Student: The target is a bacterial PPM-type phosphatase domain-containing protein, with this sequence: MNTCSLPDFMEIIKPWLSSDYIQKASLDEEGRLILLFTDGIQNVYHIEDCAEAQLKGVLDDFKKRGIQVKG

The starting nanobody, numbered sequentially along its chain, is: EVQLVESGGGLVQPGGSLRLSCAASGRSSSSYALAWFRQAPGQEREFVAGISSGGGIKLYADSVRGRFTNSRDNSKNTLYLQMNSLRAEDTAVYYCAAVSPNMFPLMSRPEYLDYWGQGTLVTVSS

This is the structural model for those sequences.
Amino acid sequence: MNTCSLPDFMEIIKPWLSSDYIQKASLDEEGRLILLFTDGIQNVYHIEDCAEAQLKGVLDDFKKRGIQVKG
Amino acid sequence: EVQLVESGGGLVQPGGSLRLSCAASGRSSSSYALAWFRQAPGQEREFVAGISSGGGIKLYADSVRGRFTNSRDNSKNTLYLQMNSLRAEDTAVYYCAAVSPNMFPLMSRPEYLDYWGQGTLVTVSS
């Protein structure tokens, strides 16, 4: 009965959450969040204990902030 | 100030397993995100794995994904690296490192890490 770590992730990423820093976001087949930063770093985050719908909702939030979203 | 002490290194055969530990101490050390890096002779330090302060967000280098698992036990303020299916190319000195929470997204670049341990040697050889 573990709590989804997405709120923790969003607090951590918040200072970077704009198209100035994040070029593209997507989810892979295993539900990992892939972020490509504008300086060329690509990170694949495993965010524990979250339902697929919660993770997909993050992509909607990123899209609303102007970040390019795949999938 | 954060102090990091690695342990658990040793000699292991290819295909074997090894578990590394990193004991973190110092003021506010539990609020830091933690990472494993490694450095083979003649090479730059290479990112291996990272974990958020709460333990629920993890990153892995492609070269170790599926074979290595990092975790942390915040009651002991200790980071672990479980290394399975070891290969000769995993031979390196393994370092524990710490970064402030606001720089966590960039922890895969060694220049952003605030604190480093002294390292523990892992040798994979038949």

Tutor: Every structure and every effect on binding here is a computed judgment of a predicted interface, not a measurement.

Student: What does I57L/L59N/S108I do, with two mutations in CDR2 and one in CDR3?

Tutor: It is expected to reduce affinity sharply. In the starting design, the binder's Ile57 rests against the target's Asp8, Phe9 and Tyr45, Leu59 lies on the target's Asn43 and Tyr45, and Ser108 only grazes the surface. The candidate has no reliable pose. Reshaping one hydrophobic side chain and making another polar may spoil the packing around Tyr45, but no single mutation can be blamed.

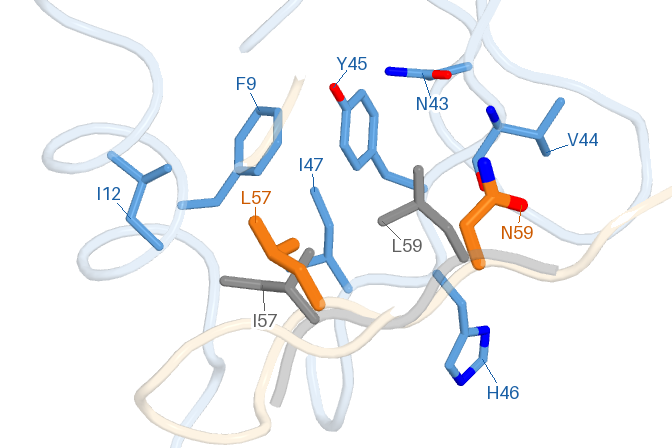
I57L and L59N, laid onto the earlier design's pose near the target's Phe9, Asn43 and Tyr45, with old side chains gray, new ones orange and target residues blue. Here and below, any dashes link polar atoms that lie close in one sampled model; the text counts only contacts that most of the models share.

Student: How about S52F/N102R/L106P, in the same two loops?

Tutor: Affinity is expected to fall. The binder's Ser52 has only a glancing contact with the target's Ile12, while Asn102 makes a backbone hydrogen bond to the target's Trp16 and Leu106 leans on that tryptophan. With no trustworthy placement for the candidate, I can only suggest that added bulk or a backbone-constraining proline disturbs the fit.

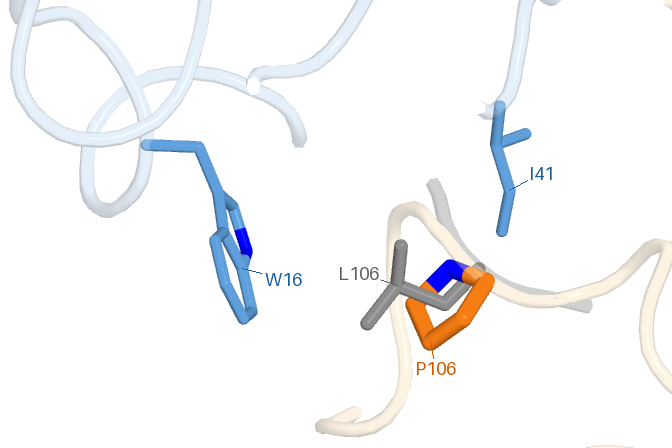
L106P beside the target's Trp16 and Ile41.

Student: And F104L alone, in CDR3?

Tutor: That is expected to reduce affinity. The binder's Phe104 sits against Ile12 on a target helix and Tyr45 on a target strand. Leucine is still hydrophobic, yet the complex becomes uncertain, perhaps because a smaller, branched side chain cannot fill the space as a flat ring does.

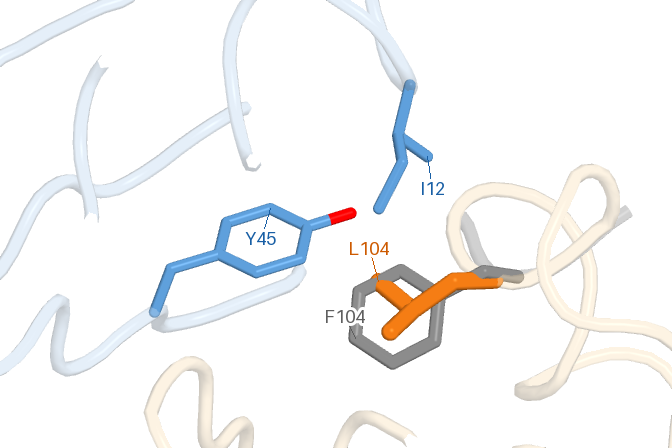
F104L with the target's Ile12 and Tyr45.

Student: What happens with R109Y, further along CDR3?

Tutor: Lower affinity is expected. The binder's Arg109 forms a salt bridge with the target's Asp39 and lies against Ile41. Tyrosine touches both and hydrogen bonds to Asp39, but it is neutral. I infer that the charge pairing is worth more here than the replacement hydrogen bond.

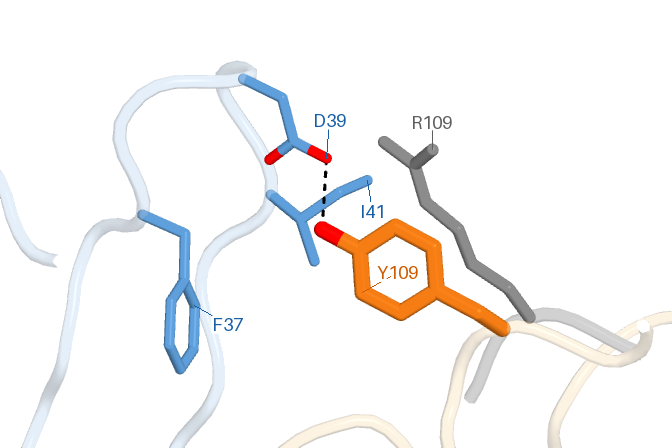
R109Y near the target's Phe37, Asp39 and Ile41.

Student: What about L59Y in CDR2?

Tutor: It is expected to reduce affinity greatly. The binder's Leu59 nestles against the target's Asn43 and Tyr45, whereas the tyrosine candidate finds no dependable pose. A long, rigid ring with a polar tip may be a poor match for a spot that fits leucine closely.

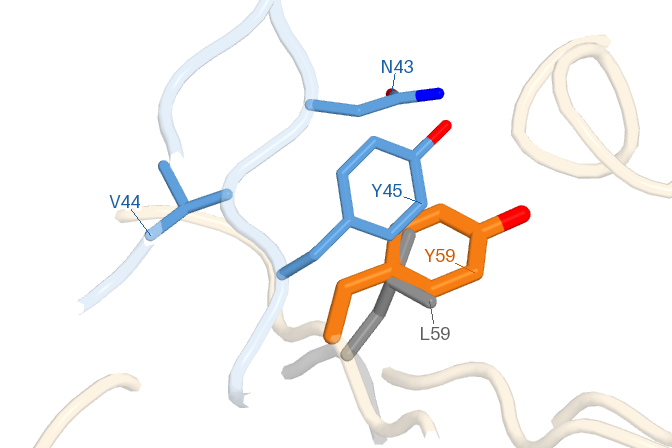
L59Y by the target's Asn43, Val44 and Tyr45.

Student: How does S52T, also in CDR2, fare?

Tutor: The expected effect is reduced affinity, and the predicted pose becomes unreliable. Threonine keeps the hydroxyl and adds a methyl group. Since the binder's Ser52 merely brushes the target's Ile12, the contacts don't explain the loss.

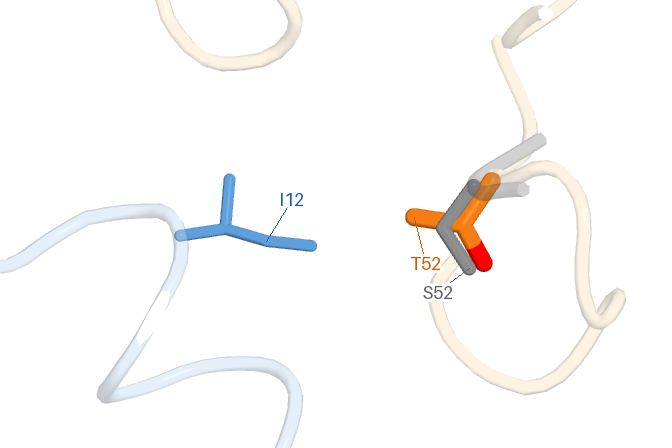
S52T next to the target's Ile12.

Student: And G55Y, in the same loop?

Tutor: A large drop in affinity is expected. The binder's Gly55 hardly reaches the target's Glu48, and with tyrosine there is no convincing placement. Glycine takes little room and allows backbone angles that other residues resist, so the loop may depend on either property.

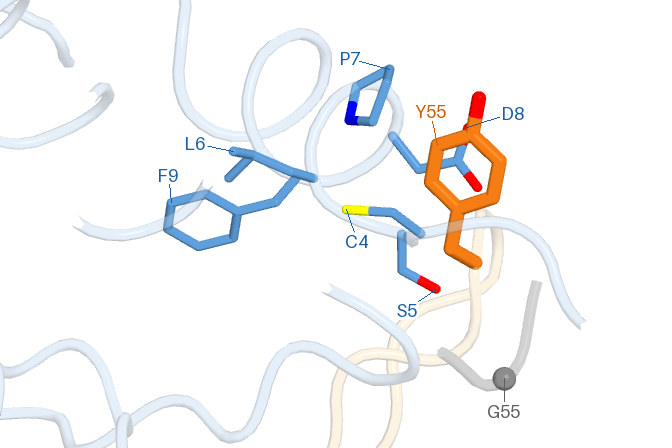
G55Y, laid onto the earlier design's pose, beside the target's stretch from Cys4 to Phe9.

Student: What does G56S do, one position along?

Tutor: It is expected to reduce affinity. The binder's Gly56 hydrogen bonds to the target's Glu48, main chain to main chain. Serine could in principle do the same, but its pose is uncertain, which suggests that even a small side chain upsets the local shape. The starting design remains the running best.

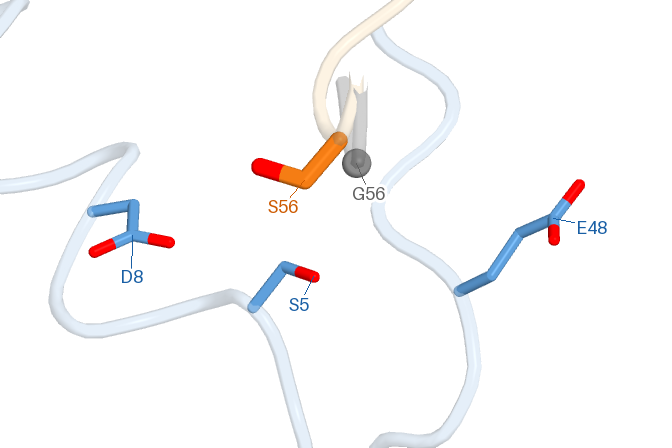
G56S with the target's Ser5, Asp8 and Glu48.

Student: How about G54R/P101N/N102D, across CDR2 and CDR3?

Tutor: This candidate is expected to enhance affinity, and it becomes the running best. The binder's Gly54 has no consistent contact, whereas Arg54 lies against the target's Asp8 and forms a salt bridge with it. Position 101 just skims the target's Ile12 either way. Asp102 gives up asparagine's backbone hydrogen bond to the target's Trp16, and the binder's Leu59 picks up the target's Val44. A positive charge facing an acidic helix is a plausible reason for the gain, but the mutations come together, so none can take the credit.

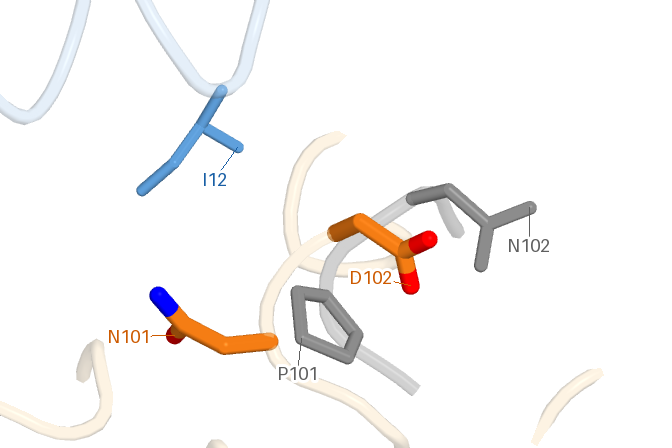
N102D and P101N near the target's Ile12.

Student: On that background, what does G56T do?

Tutor: Affinity is expected to decline against the running best. The binder's Thr56 hydrogen bonds to the target's Asp8, but glycine's main-chain bond to Glu48 disappears. The binder's Ile57 trades the target's Asp8 for Ser5, Lys58 stops packing against the target's Glu48, and Asp102 gains a backbone hydrogen bond to the target's Trp16. As with serine, a side chain here seems to disturb how CDR2 sits.

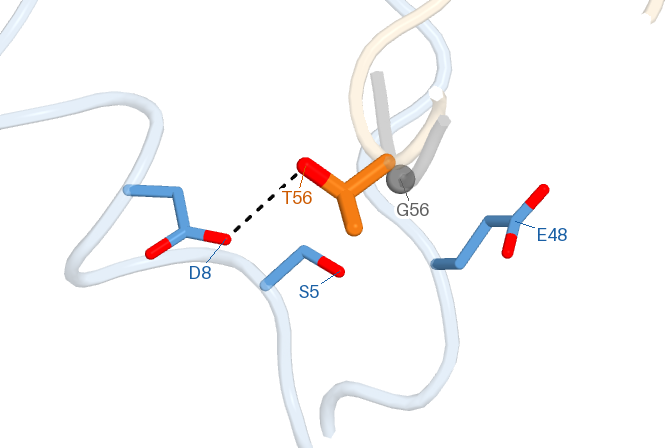
G56T among the target's Ser5, Asp8 and Glu48.

Student: What about P105T in CDR3?

Tutor: Enhanced affinity is expected, so it joins the running best. The binder's Pro105 touches the target's Ile12, Ile13 and Trp16, with backbone hydrogen bonds to Asn43 and Tyr45. Thr105 keeps Trp16 and the bond to Asn43, exchanges the isoleucines for Phe37, and hydrogen bonds to Tyr45. In CDR2, the binder's Ile57 gains the target's Ser5 and Ile12 and leaves Tyr45, while Leu59 loses the target's Val44. Threonine's methyl and hydroxyl probably suit a site that mixes aromatic rings with polar groups.

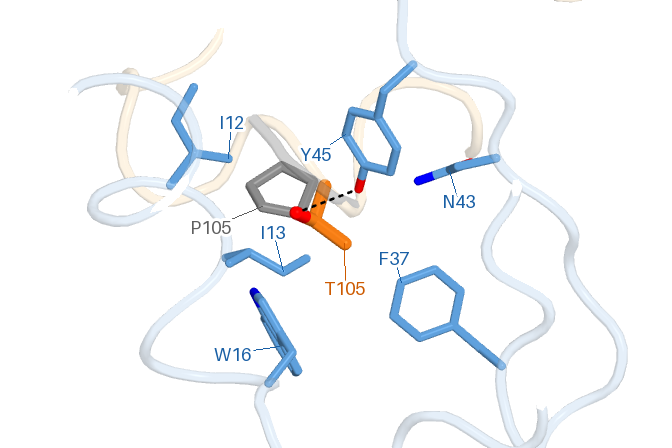
P105T with the target's Ile12, Ile13, Trp16, Phe37, Asn43 and Tyr45.

Student: And F104W next door?

Tutor: That is expected to reduce affinity substantially. The binder's Phe104 fits against the target's Ile12 and Tyr45, but tryptophan leaves the complex without a credible arrangement. With leucine also unfavorable, the site seems to select for phenylalanine's size and shape.

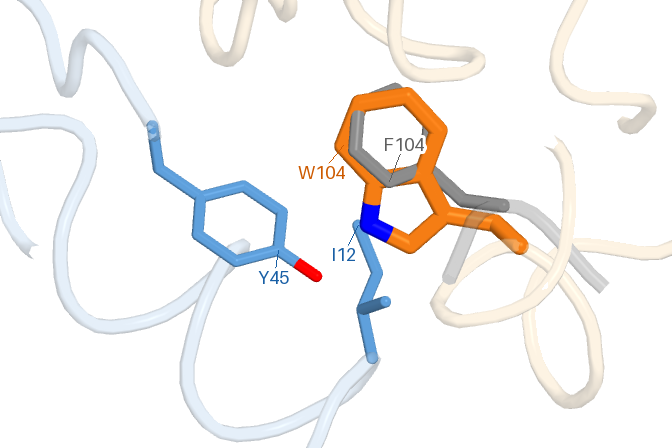
F104W beside the target's Ile12 and Tyr45.

Student: What does I57V do in CDR2?

Tutor: It is expected to enhance affinity and is carried into the running best. The binder's Ile57 by now touches the target's Ser5, Asp8, Phe9, Ile12 and Ile47. Valine, one carbon smaller, keeps Asp8, Phe9 and Ile12, while the binder's Ser52 and the backbone of Gly56 gain hydrogen bonds to that aspartate. The trim may let the loop settle against the helix while preserving its central hydrophobic contact.

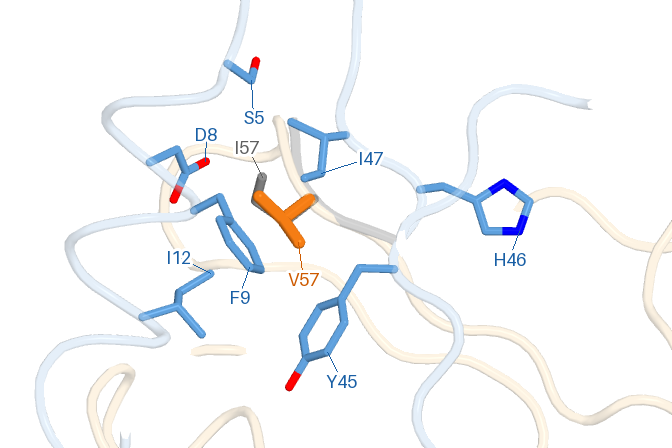
I57V among target residues including Ser5, Asp8, Phe9, Ile12 and Ile47.

Student: How does G56N fare beside that valine?

Tutor: Affinity is expected to drop steeply. Like Gly56, the binder's Asn56 bonds to the target's Asp8 and to the main chain of Glu48, and it adds packing and a hydrogen bond with Ser5. The binder's Arg54 also regains a salt bridge to Asp8, and Leu59 touches the target's Val44 again. However, the binder loses the hydrogen bonds from Ser52 to Asp8 and from Thr105 to Tyr45, along with Tyr60's contact with the target's His46. Serine, threonine and asparagine all fall short, so the loop probably needs glycine's compactness or flexibility more than extra contacts.

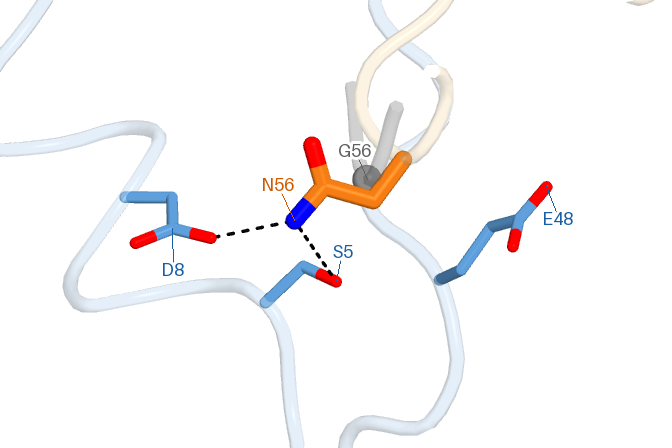
G56N near the target's Ser5, Asp8 and Glu48.

Student: What happens with V57A?

Tutor: It is expected to reduce affinity markedly. The binder's Val57 covers the target's Asp8, Phe9 and Ile12, and with alanine no clear pose emerges. A lone methyl group is presumably too small to fill that space.

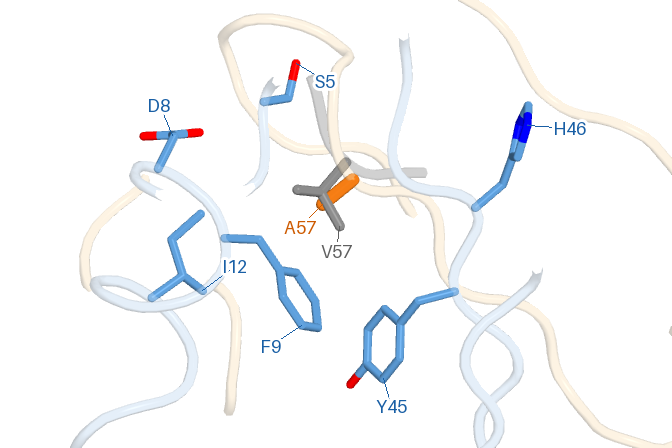
V57A with target residues including Asp8, Phe9, Ile12 and Tyr45.

Student: And V57K/L59I/T105I, across CDR2 and CDR3?

Tutor: Much lower affinity is expected, with no reliable placement. Lysine brings a charge to where the binder's Val57 meets the target's Phe9 and Ile12. Isoleucine changes the branching where Leu59 meets the target's Asn43 and Tyr45, and at 105 it removes the hydroxyl available to bond with Tyr45. Any of these could contribute.

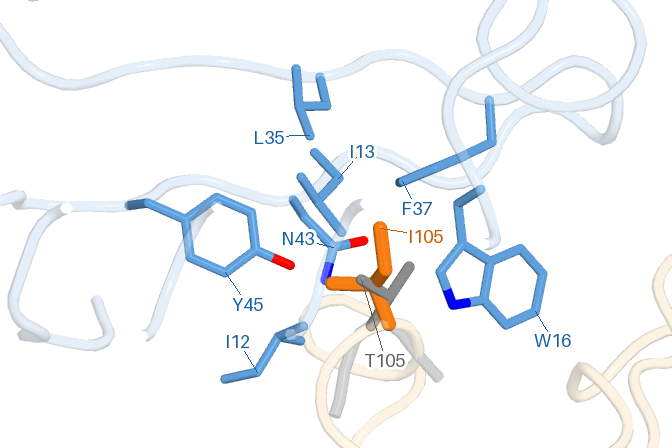
T105I among target residues including Trp16, Phe37, Asn43 and Tyr45.

Student: Which design comes out best overall?

Tutor: The one carrying G54R/I57V/P101N/N102D/P105T, which has a confidently predicted interface and is expected to enhance affinity greatly over the start. Its sequence is: EVQLVESGGGLVQPGGSLRLSCAASGRSSSSYALAWFRQAPGQEREFVAGISSRGGVKLYADSVRGRFTNSRDNSKNTLYLQMNSLRAEDTAVYYCAAVSNDMFTLMSRPEYLDYWGQGTLVTVSS

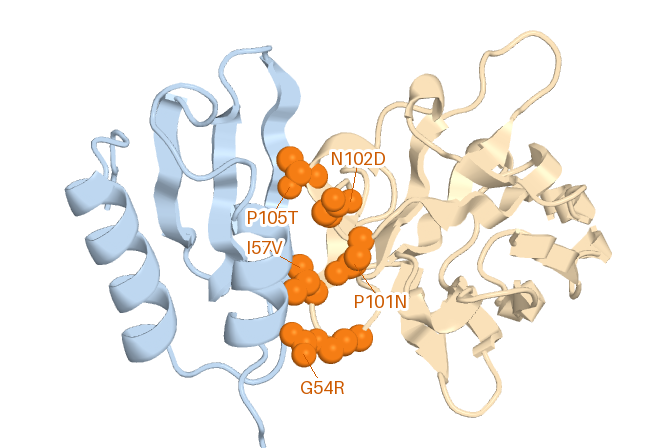
The whole final complex, with the target pale blue, the binder pale orange and the side chains that differ from the start as orange spheres.

Student: So what does this target want from a binder?

Tutor: The predictions favor closely fitted hydrophobic side chains across its helix and strand: the binder's Val57 on the target's Phe9 and Ile12, Leu59 on Asn43 and Tyr45, and Phe104 on Ile12 and Tyr45. The target's Trp16 is covered by the binder's Leu106 and Thr105, where a small residue able to both pack and hydrogen bond is preferred.

Around that core, they favor polar and positive partners for the target's acidic residues. The binder's Ser52 and Gly56 hydrogen bond to Asp8, Arg54 now pairs with Glu11, Lys58 with Glu48, framework Arg65 with Glu30, and Arg109 with Asp39. The main chain of the binder's Gly56 and Lys58 also bonds to that of the target's Glu48 and His46, respectively.

They argue against replacing the binder's glycine at 56, adding a bulky ring at 55 or 59, shrinking 57 to alanine, branching Ser52 to threonine, making Phe104 larger or smaller, or giving up the charge at 109.